# Minibinder mutations against a Roadblock/LAMTOR2 domain-containing protein

The target is a Roadblock/LAMTOR2 domain-containing protein from unclassified Nitrososphaerota.

Target sequence: MGLSLINQMAQEYTLELDSLCNTVLNVNENIQAVSVINKQGRAVHKIARTGTGLPMQEQENEMLLMQAAITISMGRDFDEPLGEIGYVHVERKNLSLFSFPIGDYIVLVTSKAAIGSISLARKVATAVRRYKILP

Starting binder sequence: MSEAQRKFELALSRSPNFEIVDRDEDGHFVRLLAYDRKKKRDFYAVFDKSTDKWEVSDEAARKLIQ

The two are predicted to dock like this:
């Protein structure tokens, strides 16, 4: 595989992730940020509405992402009897967090707290299913 | 390197039941992707240098934390 082909694949991968994040962000006006998280819990792509940053240090944000990955990984012990996790929702006083496992990646969505969470989660899950994310 | 970090990582690497697949370390964290041979499944282990604690997503591997 030549360097030119590797660069072309990386560009297509970045465009697909950007399209995914934008599609998810547009599901609901209350969604603040969308991140795609790899196996190690690192965000490989992120998009956010202006003025919606979390009031946290970068290492705290990284641990939040890694904890989302760990929670999903712990839940896989029950995949055989119960099926795979569809999504995880953590409702905090000031923020709703949703994690959607997609292959080896996780789509993490943050939104305003106390929004119709089941409807939002189902719409996001539907939107995300249209994408294939390469490792 | 803290003793807590060293002991778990060494125990994991020496166990016939587990394999470290990928390791990523920065100033704040050690991140491991590992494989459980009995479950035939990857799992995560993350060491937080500021709290001196491991978080491990595999029940069997978690027992190696001292």
């Amino acid at each position: 595989m030549g360097l030119s082909l590797i660069n072309q694949m990386a560009q297509e991968y970045t465009l697909e992730l950007d399209s995914l994040c934008n599609t998810v962000l547009n599901v609901n006006e209350n969604i603040q940020a969308v991140s795609v998280i790899n196996k190690q819990g690192r965000a490989v792509h992120k998009i956010a509405r202006t003025g919606t940053g979390l009031p946290m240090q970068e290492q705290e944000n990284e641990m939040l992402l890694m904890q989302a990955a760990i929670t999903i990984s712990m839940g896989r012990d029950f995949d055989e009897p119960l099926g795979e996790i569809g999504y995880v929702h953590v409702e905090r006083k000031n923020l709703s967090l949703f994690s959607f496992p997609i292959g080896d990646y996780i789509v993490l969505v943050t939104s305003k707290a106390a929004i119709g969470s089941i409807s939002l989660a189902r719409k996001v899950a539907t939107a995300v299913r249209r994408y294939k994310i390469l490792p | 390197m803290s003793e807590a970090q060293r002991k778990f990582e060494l125990a994991l690497s020496r166990s016939p039941n587990f394999e470290i697949v990928d390791r990523d370390e920065d100033g704040h964290f050690v991140r491991l992707l590992a494989y459980d041979r009995k479950k035939k499944r990857d799992f995560y282990a993350v060491f937080d240098k500021s709290t001196d604690k491991w978080e491990v997503s595999d029940e069997a591997a978690r027992k190696l934390i001292q």

All structures and binding changes described here are computed predictions, not laboratory observations.

## Trial 1: isoleucine in place of Leu33, leucine in place of Asp42, alanine in place of Tyr44

The predicted effect of these three mutations on binding is favorable. The starting binder has no reliable placement on the target, whereas the variant docks through its sheet. Ile33, on strand 2, rests against target Gln40 and Ile70. On strand 3, Leu42 meets target Ile70 and Met74, and Ala44 meets target Met63 and Met66.

Removing a charge and a bulky ring plausibly lets the sheet lie against this hydrophobic helical surface, though no single mutation can take the credit. The variant becomes the working design.

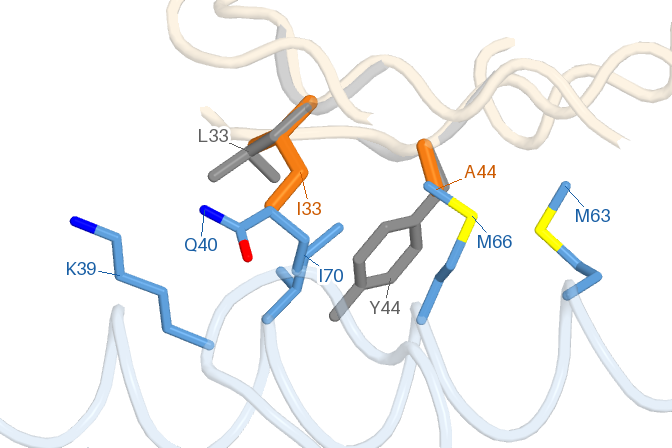
Alanine in place of Tyr44 and isoleucine in place of Leu33, with old side chains gray, new ones orange, and target residues including Gln40, Met63, Met66 and Ile70 blue. In every panel, a dashed line is a polar contact in that particular model; only those that persist from model to model count as bonds in the text.

## Trial 2: threonine in place of Ser57

For the Thr57 variant, we'd expect binding to be far weaker than the working design's. The binder's Ser57 sits in a loop against target Met63, and with threonine the complex no longer has a clear arrangement. Threonine keeps the hydroxyl but adds a methyl branch, which may crowd the contact or strain the loop. Ser57 stays.

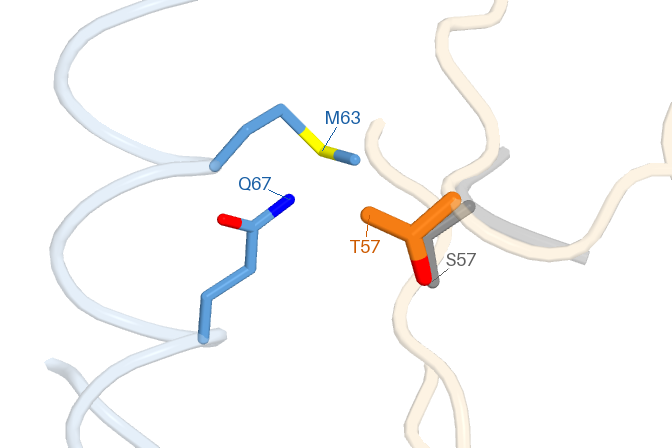
Threonine in place of Ser57, with target Met63 and Gln67.

## Trial 3: aspartate in place of Leu42, histidine in place of Glu55, threonine in place of Val56

Grafting these mutations onto the working design greatly loosens its predicted grip on the target. Leu42 normally covers target Ile70 and Met74. On strand 4, Glu55 lies against target Gln59 and Met63, and Val56 grazes that methionine. The variant has no dependable docking and is dropped. A carboxylate facing a hydrophobic patch is a likely cost, although the other mutations may contribute.

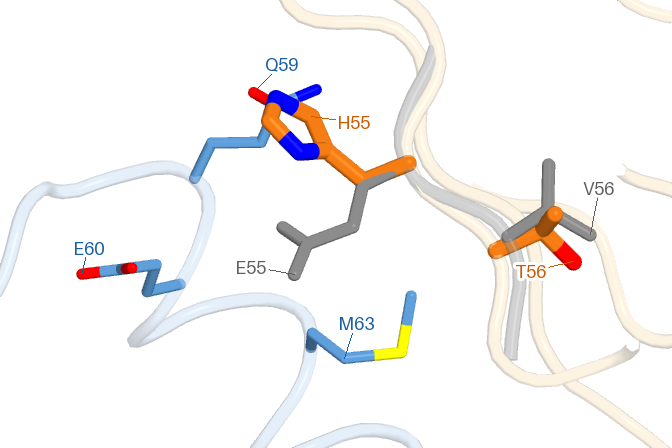
Histidine in place of Glu55 and threonine in place of Val56, with target Gln59, Glu60 and Met63.

## Trial 4: isoleucine in place of Leu42, leucine in place of Ala44, glutamine in place of Trp54

The modelled effect of this set on binding is detrimental. Leu42 and Ala44 together span target Met63, Met66, Ile70 and Met74, while Trp54 on binder strand 4 only brushes target Gln59. Both strand 3 positions remain hydrophobic, yet the placement becomes uncertain. Shape may matter there, or the binder's fold may miss its tryptophan. None of the three is kept.

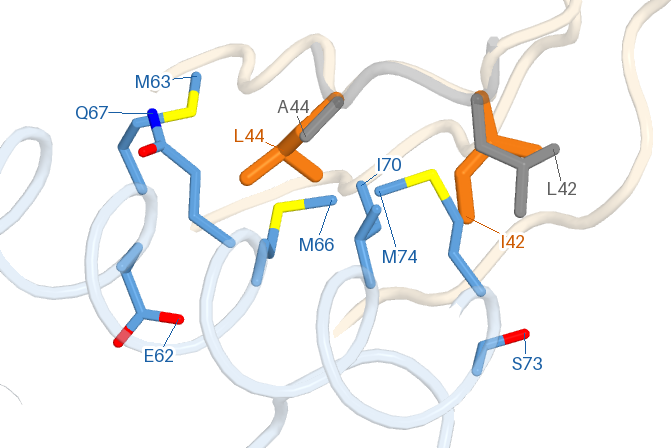
Leucine in place of Ala44 and isoleucine in place of Leu42, with target Met63, Met66, Ile70 and Met74.

## Trial 5: methionine in place of Ala44

For the Met44 variant, we'd expect much weaker binding than the working design's. The methyl group of Ala44 fits against target Met63 and Met66, and lengthening this side chain alone is enough to unsettle the docking. The target's methionines probably fill the available space already. Alanine is retained.

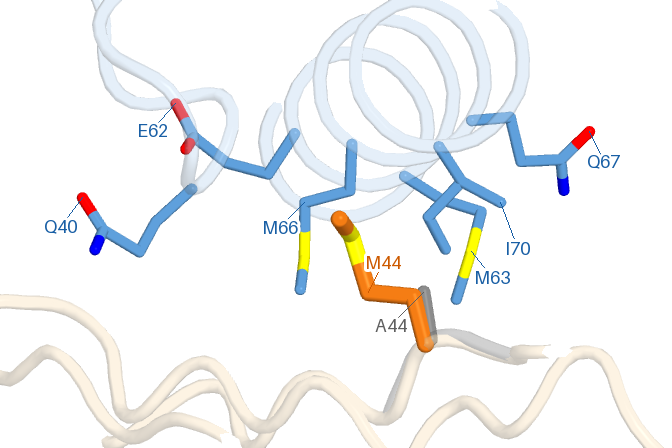
Methionine in place of Ala44, with target Met63, Met66 and Ile70.

## Trial 6: valine in place of Phe43

Grafting valine onto position 43 of the working design improves its predicted grip. This strand 3 residue only grazes target Ile70, both before and after, so its own contact does not explain the gain. Elsewhere, the binder's loop residue Asp26 comes to rest on target Arg42, perhaps through a small adjustment of the sheet. Val43 is carried forward.

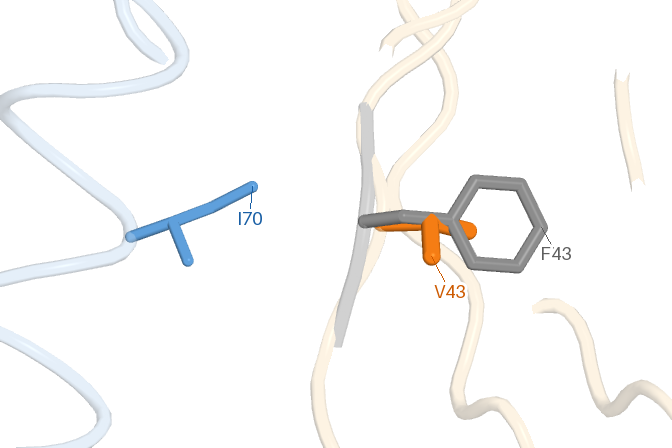
Valine in place of Phe43, with target Ile70.

## Trial 7: tyrosine in place of Phe29, valine in place of Leu42, tryptophan in place of Ala44

The computed effect of these mutations on binding is strongly detrimental. Phe29, on strand 2, lies across target Glu58, Gln59 and Glu62, while the binder's Leu42 and Ala44 cover the hydrophobic patch. The variant finds no convincing fit and is set aside. Since methionine already seems too large at position 44, tryptophan is a natural suspect, though it is not tested alone.

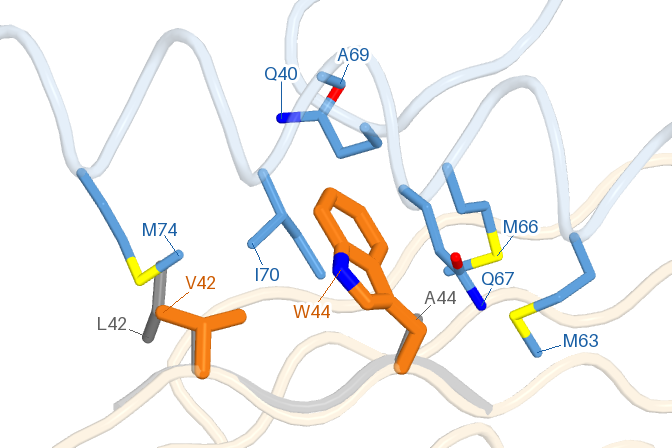
Tryptophan in place of Ala44 and valine in place of Leu42, with target Met63, Met66, Ile70 and Met74.

## Trial 8: aspartate in place of Ser15

For the Asp15 variant, we'd expect binding roughly on par with the working design's. This loop position makes no lasting contact with the target as either residue, so the added charge presumably has little to act on. The working design keeps serine.

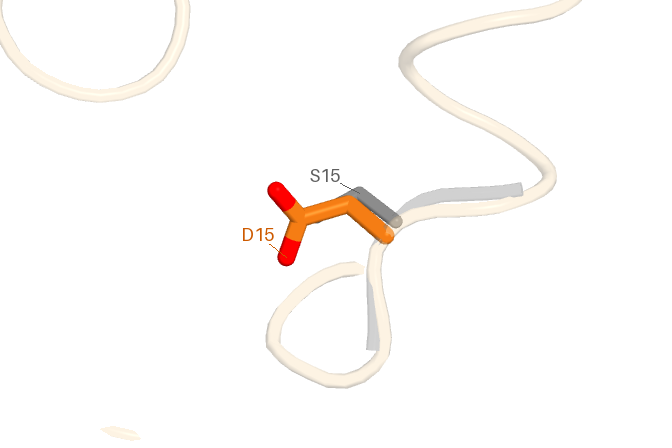
Aspartate in place of Ser15, with no target residue close enough to draw.

## Trial 9: threonine in place of Asp22, isoleucine in place of Ala45, tyrosine in place of Ser57

Adding this set to the working design sharply loosens its modelled grip. Asp22, on strand 1, hydrogen-bonds to target Gln40. Ala45, on strand 3, skims target Met63 and Met66, and the binder's Ser57 leans on target Met63. The variant cannot be placed reliably and is discarded. A disrupted hydrogen bond could contribute, as could added bulk at position 57, where even threonine is disfavored.

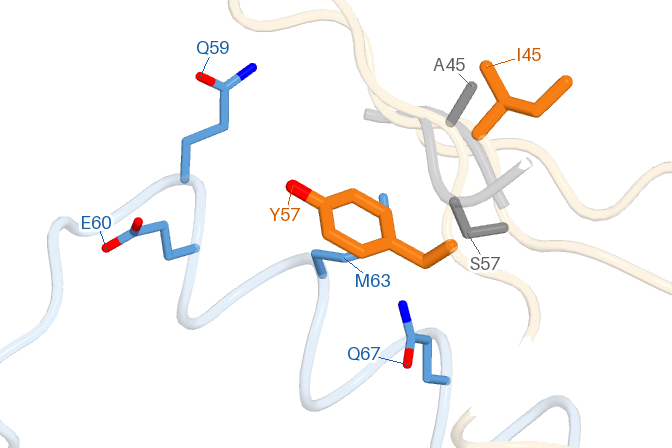
Tyrosine in place of Ser57 and isoleucine in place of Ala45, with target Gln59, Met63 and Gln67.

## Trial 10: lysine in place of Asp26, glutamate in place of Arg31, arginine in place of Phe47

The predicted effect of these charge changes is severely detrimental. Arg31, on strand 2, forms a salt bridge with target Glu62 and lies against target Arg42 and Met66. The binder's Asp26 also touches target Arg42, and Phe47 on strand 3 grazes target Gln59.

In that arrangement, glutamate would face an acid and lysine a base. Such repulsion may be why the variant has no defined docking. The working design is unchanged.

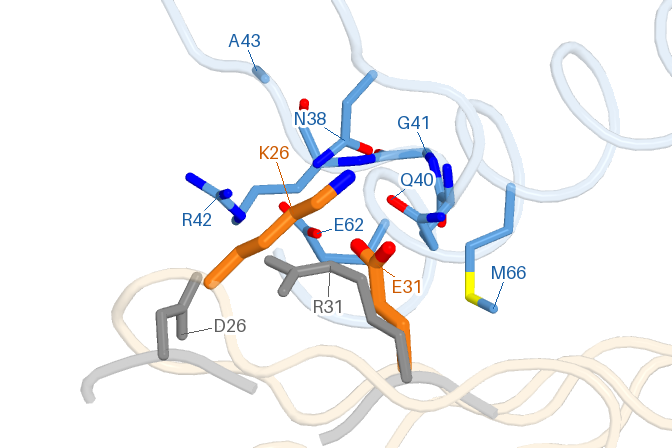
Glutamate in place of Arg31 and lysine in place of Asp26, with target Arg42, Glu62 and Met66.

## Trial 11: arginine in place of His28

For the Arg28 variant, we'd expect binding to be stronger than the working design's. Histidine at this loop position has no persistent target contact, but arginine lies against target Glu58 and forms a salt bridge with it. Its longer reach and dependable positive charge appear to suit this acidic edge of the site. Arg28 joins the working design.

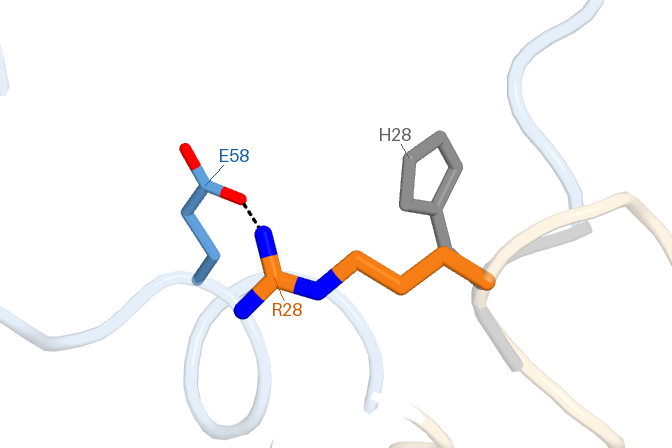
Arginine in place of His28, with target Glu58.

## Trial 12: alanine in place of Arg31

Grafting alanine onto position 31 greatly loosens the working design's predicted grip. Arg31 sits near the like charge of target Arg42, but removing it also gives up the salt bridge to target Glu62 and the packing against target Arg42 and Met66. The docking becomes uncertain, suggesting that these contacts outweigh any repulsion. Arg31 stays.

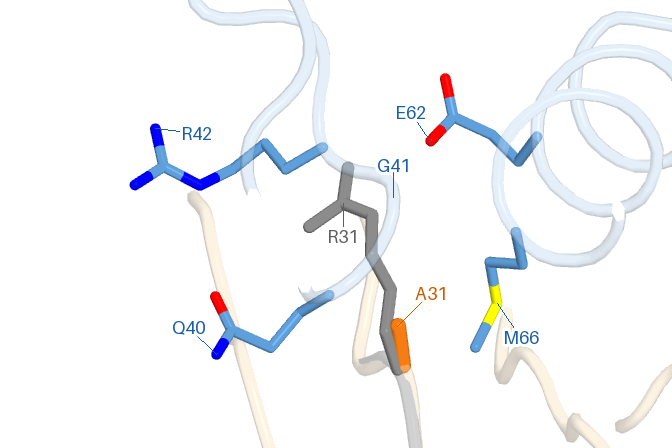
Alanine in place of Arg31, with target Arg42, Glu62 and Met66.

## Trial 13: lysine in place of Val56

The computed effect of Lys56 on binding is strongly detrimental. Val56, on strand 4, makes only glancing contact with target Met63, too little to explain why the variant loses its clear placement. Valine favors strands, so its role may be to support the binder's sheet. It is retained.

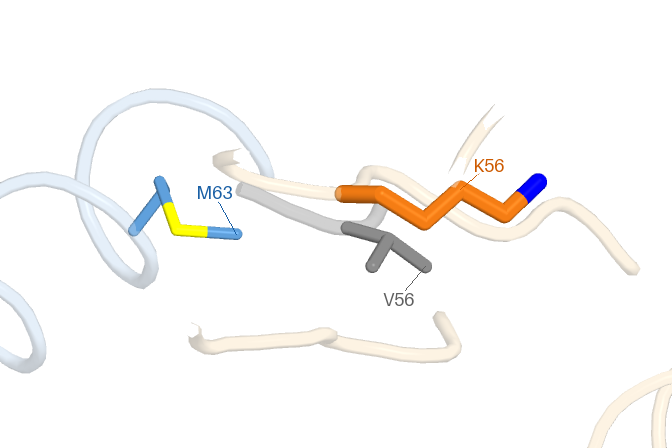
Lysine in place of Val56, with target Met63.

## Trial 14: threonine in place of Ile33

For the Thr33 variant, we'd expect binding far below the working design's. Ile33 presses against target Ile70 from strand 2, and with threonine no reliable complex emerges. Both residues are beta-branched, so the likely problem is a smaller, more polar side chain facing a hydrophobic partner. Ile33 stays.

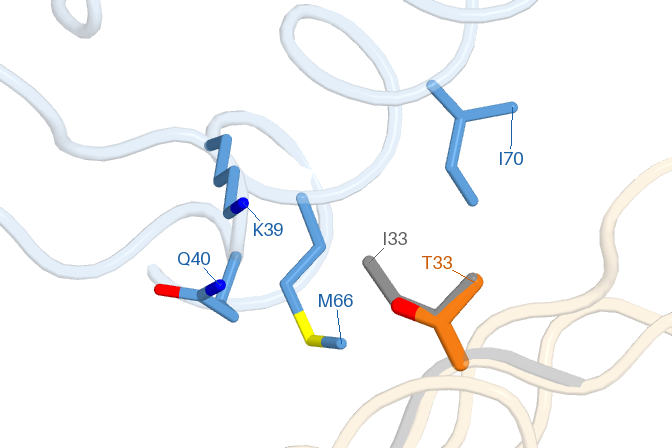
Threonine in place of Ile33, with target Gln40, Met66 and Ile70.

## Trial 15: valine in place of Ala4, aspartate in place of Ser15, lysine in place of Val21

Grafting these three mutations onto the working design improves its modelled grip. They lie in helix 1, a loop and strand 1, respectively, and none holds a target contact before or after, so contacts do not explain the gain. Asp15 alone is about neutral in trial 8, which points to the other two or to the combination. All three are carried forward.

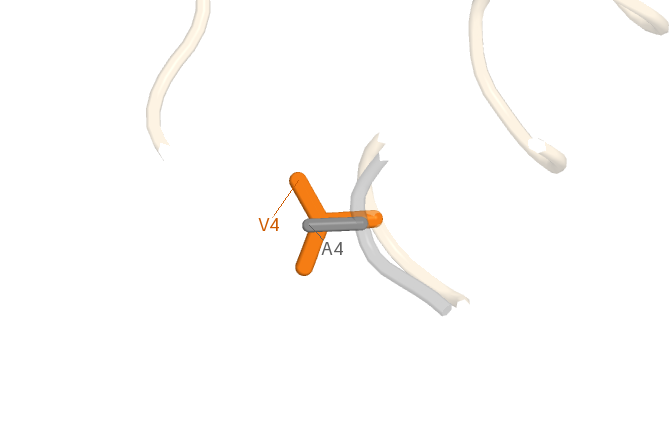
Valine in place of Ala4, with no target residue close enough to draw.

## Trial 16: valine in place of Arg31, alanine in place of Leu42, tyrosine in place of Phe47

The predicted effect of this combination is highly detrimental. Valine cannot reproduce Arg31's salt bridge to target Glu62, and alanine offers less surface than Leu42 to target Ile70 and Met74. Tyrosine adds a hydroxyl to a ring that only brushes target Gln59. Either of the first two losses could account for the poorly defined docking, and the set is dropped.

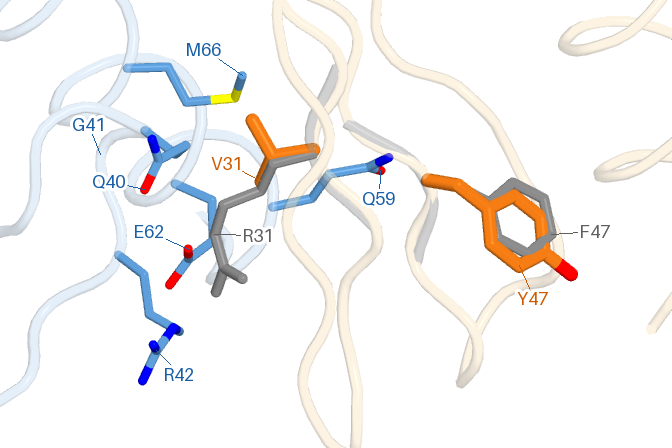
Valine in place of Arg31 and tyrosine in place of Phe47, with target Arg42, Gln59, Glu62 and Met66.

## Trial 17: lysine in place of Arg28, glutamine in place of Arg31, tyrosine in place of Phe47

For this variant, we'd expect binding to be much weaker than the working design's. The binder's Arg28 and Arg31 pair with target Glu58 and Glu62, respectively, while its Phe47 is marginal to the interface. Lysine keeps a positive charge, but neutral glutamine cannot form a salt bridge. The uncertain placement fits a need for Arg31, without clearing the other mutations. None is kept.

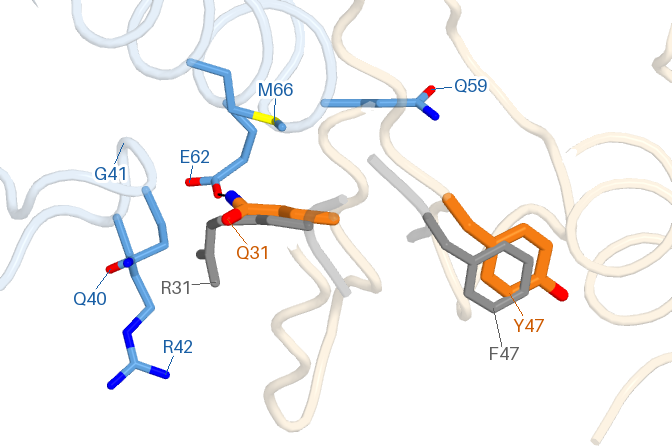
Glutamine in place of Arg31 and tyrosine in place of Phe47, with target Arg42, Gln59, Glu62 and Met66.

## Trial 18: asparagine in place of Arg28, valine in place of Phe29, tyrosine in place of Val56

Introducing these mutations greatly loosens the working design's predicted hold. They remove the charge that pairs with target Glu58, the ring that covers target Glu58, Gln59 and Glu62, and the valine beside target Met63. Any of these might explain the lack of a settled fit. The working design stays as it is.

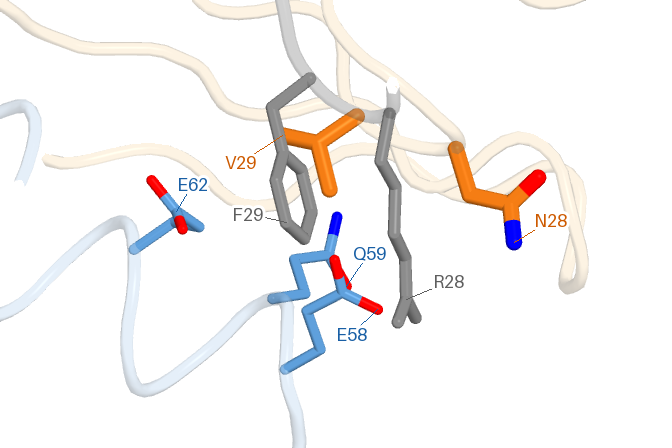
Valine in place of Phe29 and asparagine in place of Arg28, with target Glu58, Gln59 and Glu62.

## Trial 19: aspartate in place of Leu42, phenylalanine in place of Val43, glutamine in place of Glu55

The modelled effect of these mutations on binding is strongly detrimental, although the variant still docks. Asp42 only skims target Ile70 and Met74, where leucine packs closely. Phe43 grazes target Ile70 as valine does, and Gln55 preserves the contacts with target Gln59 and Met63.

Elsewhere, the binder's Asp26 gains a salt bridge with target Arg42, but its Asp24 and Asp26 stop packing against that arginine, and its Asp22 against target Gln40. Poorer hydrophobic cover and the reversal of trial 6 are both plausible causes. The variant is not kept.

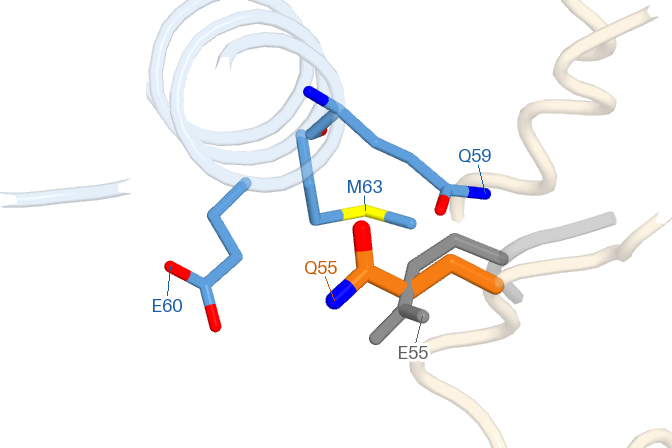
Glutamine in place of Glu55, with target Gln59, Glu60 and Met63.

## The resulting design

The best design overall is the one from trial 15, predicted to bind far better than the starting binder and with a confidently modelled interface. It carries Ile33, Leu42 and Ala44 from trial 1, Val43 from trial 6, Arg28 from trial 11, and Val4, Asp15 and Lys21 from trial 15.

Final binder sequence: MSEVQRKFELALSRDPNFEIKDRDEDGRFVRLIAYDRKKKRLVAAVFDKSTDKWEVSDEAARKLIQ

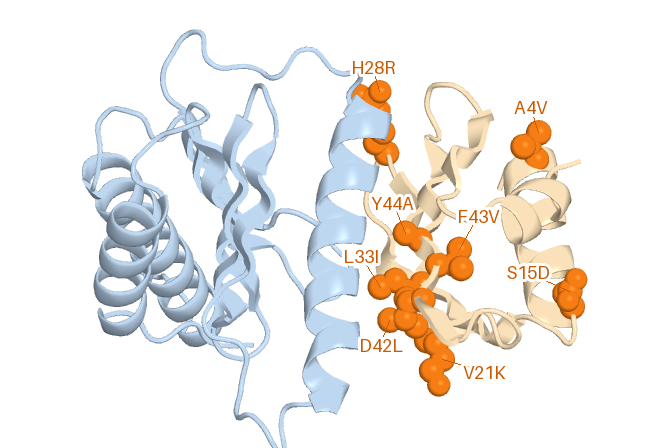
The whole final complex, with the target pale blue, the binder pale orange, and side chains that differ from the start as orange spheres.

## What this target wants from a binder

The predictions favor a sheet that fits closely over target Met63, Met66, Ile70 and Met74. On the binder, that means sizeable aliphatic side chains at Ile33 and Leu42, and small ones at Ala44 and Ser57. Valine is preferred to phenylalanine at position 43 and to lysine at 56, despite little direct contact.

Around this core, the predictions favor complementary charges: binder Arg31 for target Glu62, and binder Arg28 for target Glu58. The binder's Asp22 hydrogen-bonds to target Gln40, its Asp24 forms a salt bridge with target Arg42, and its Phe29 covers target Glu58, Gln59 and Glu62. Binder Val46 and Lys53 make backbone hydrogen bonds to target Gln59, against which binder Asp48 and Glu55 also rest. Unlike the two arginines, none of these is tested alone.

The predictions argue against polar replacements at binder positions 33 and 42, extra bulk at 44 and 57, and removing Arg31 merely because a like charge sits nearby.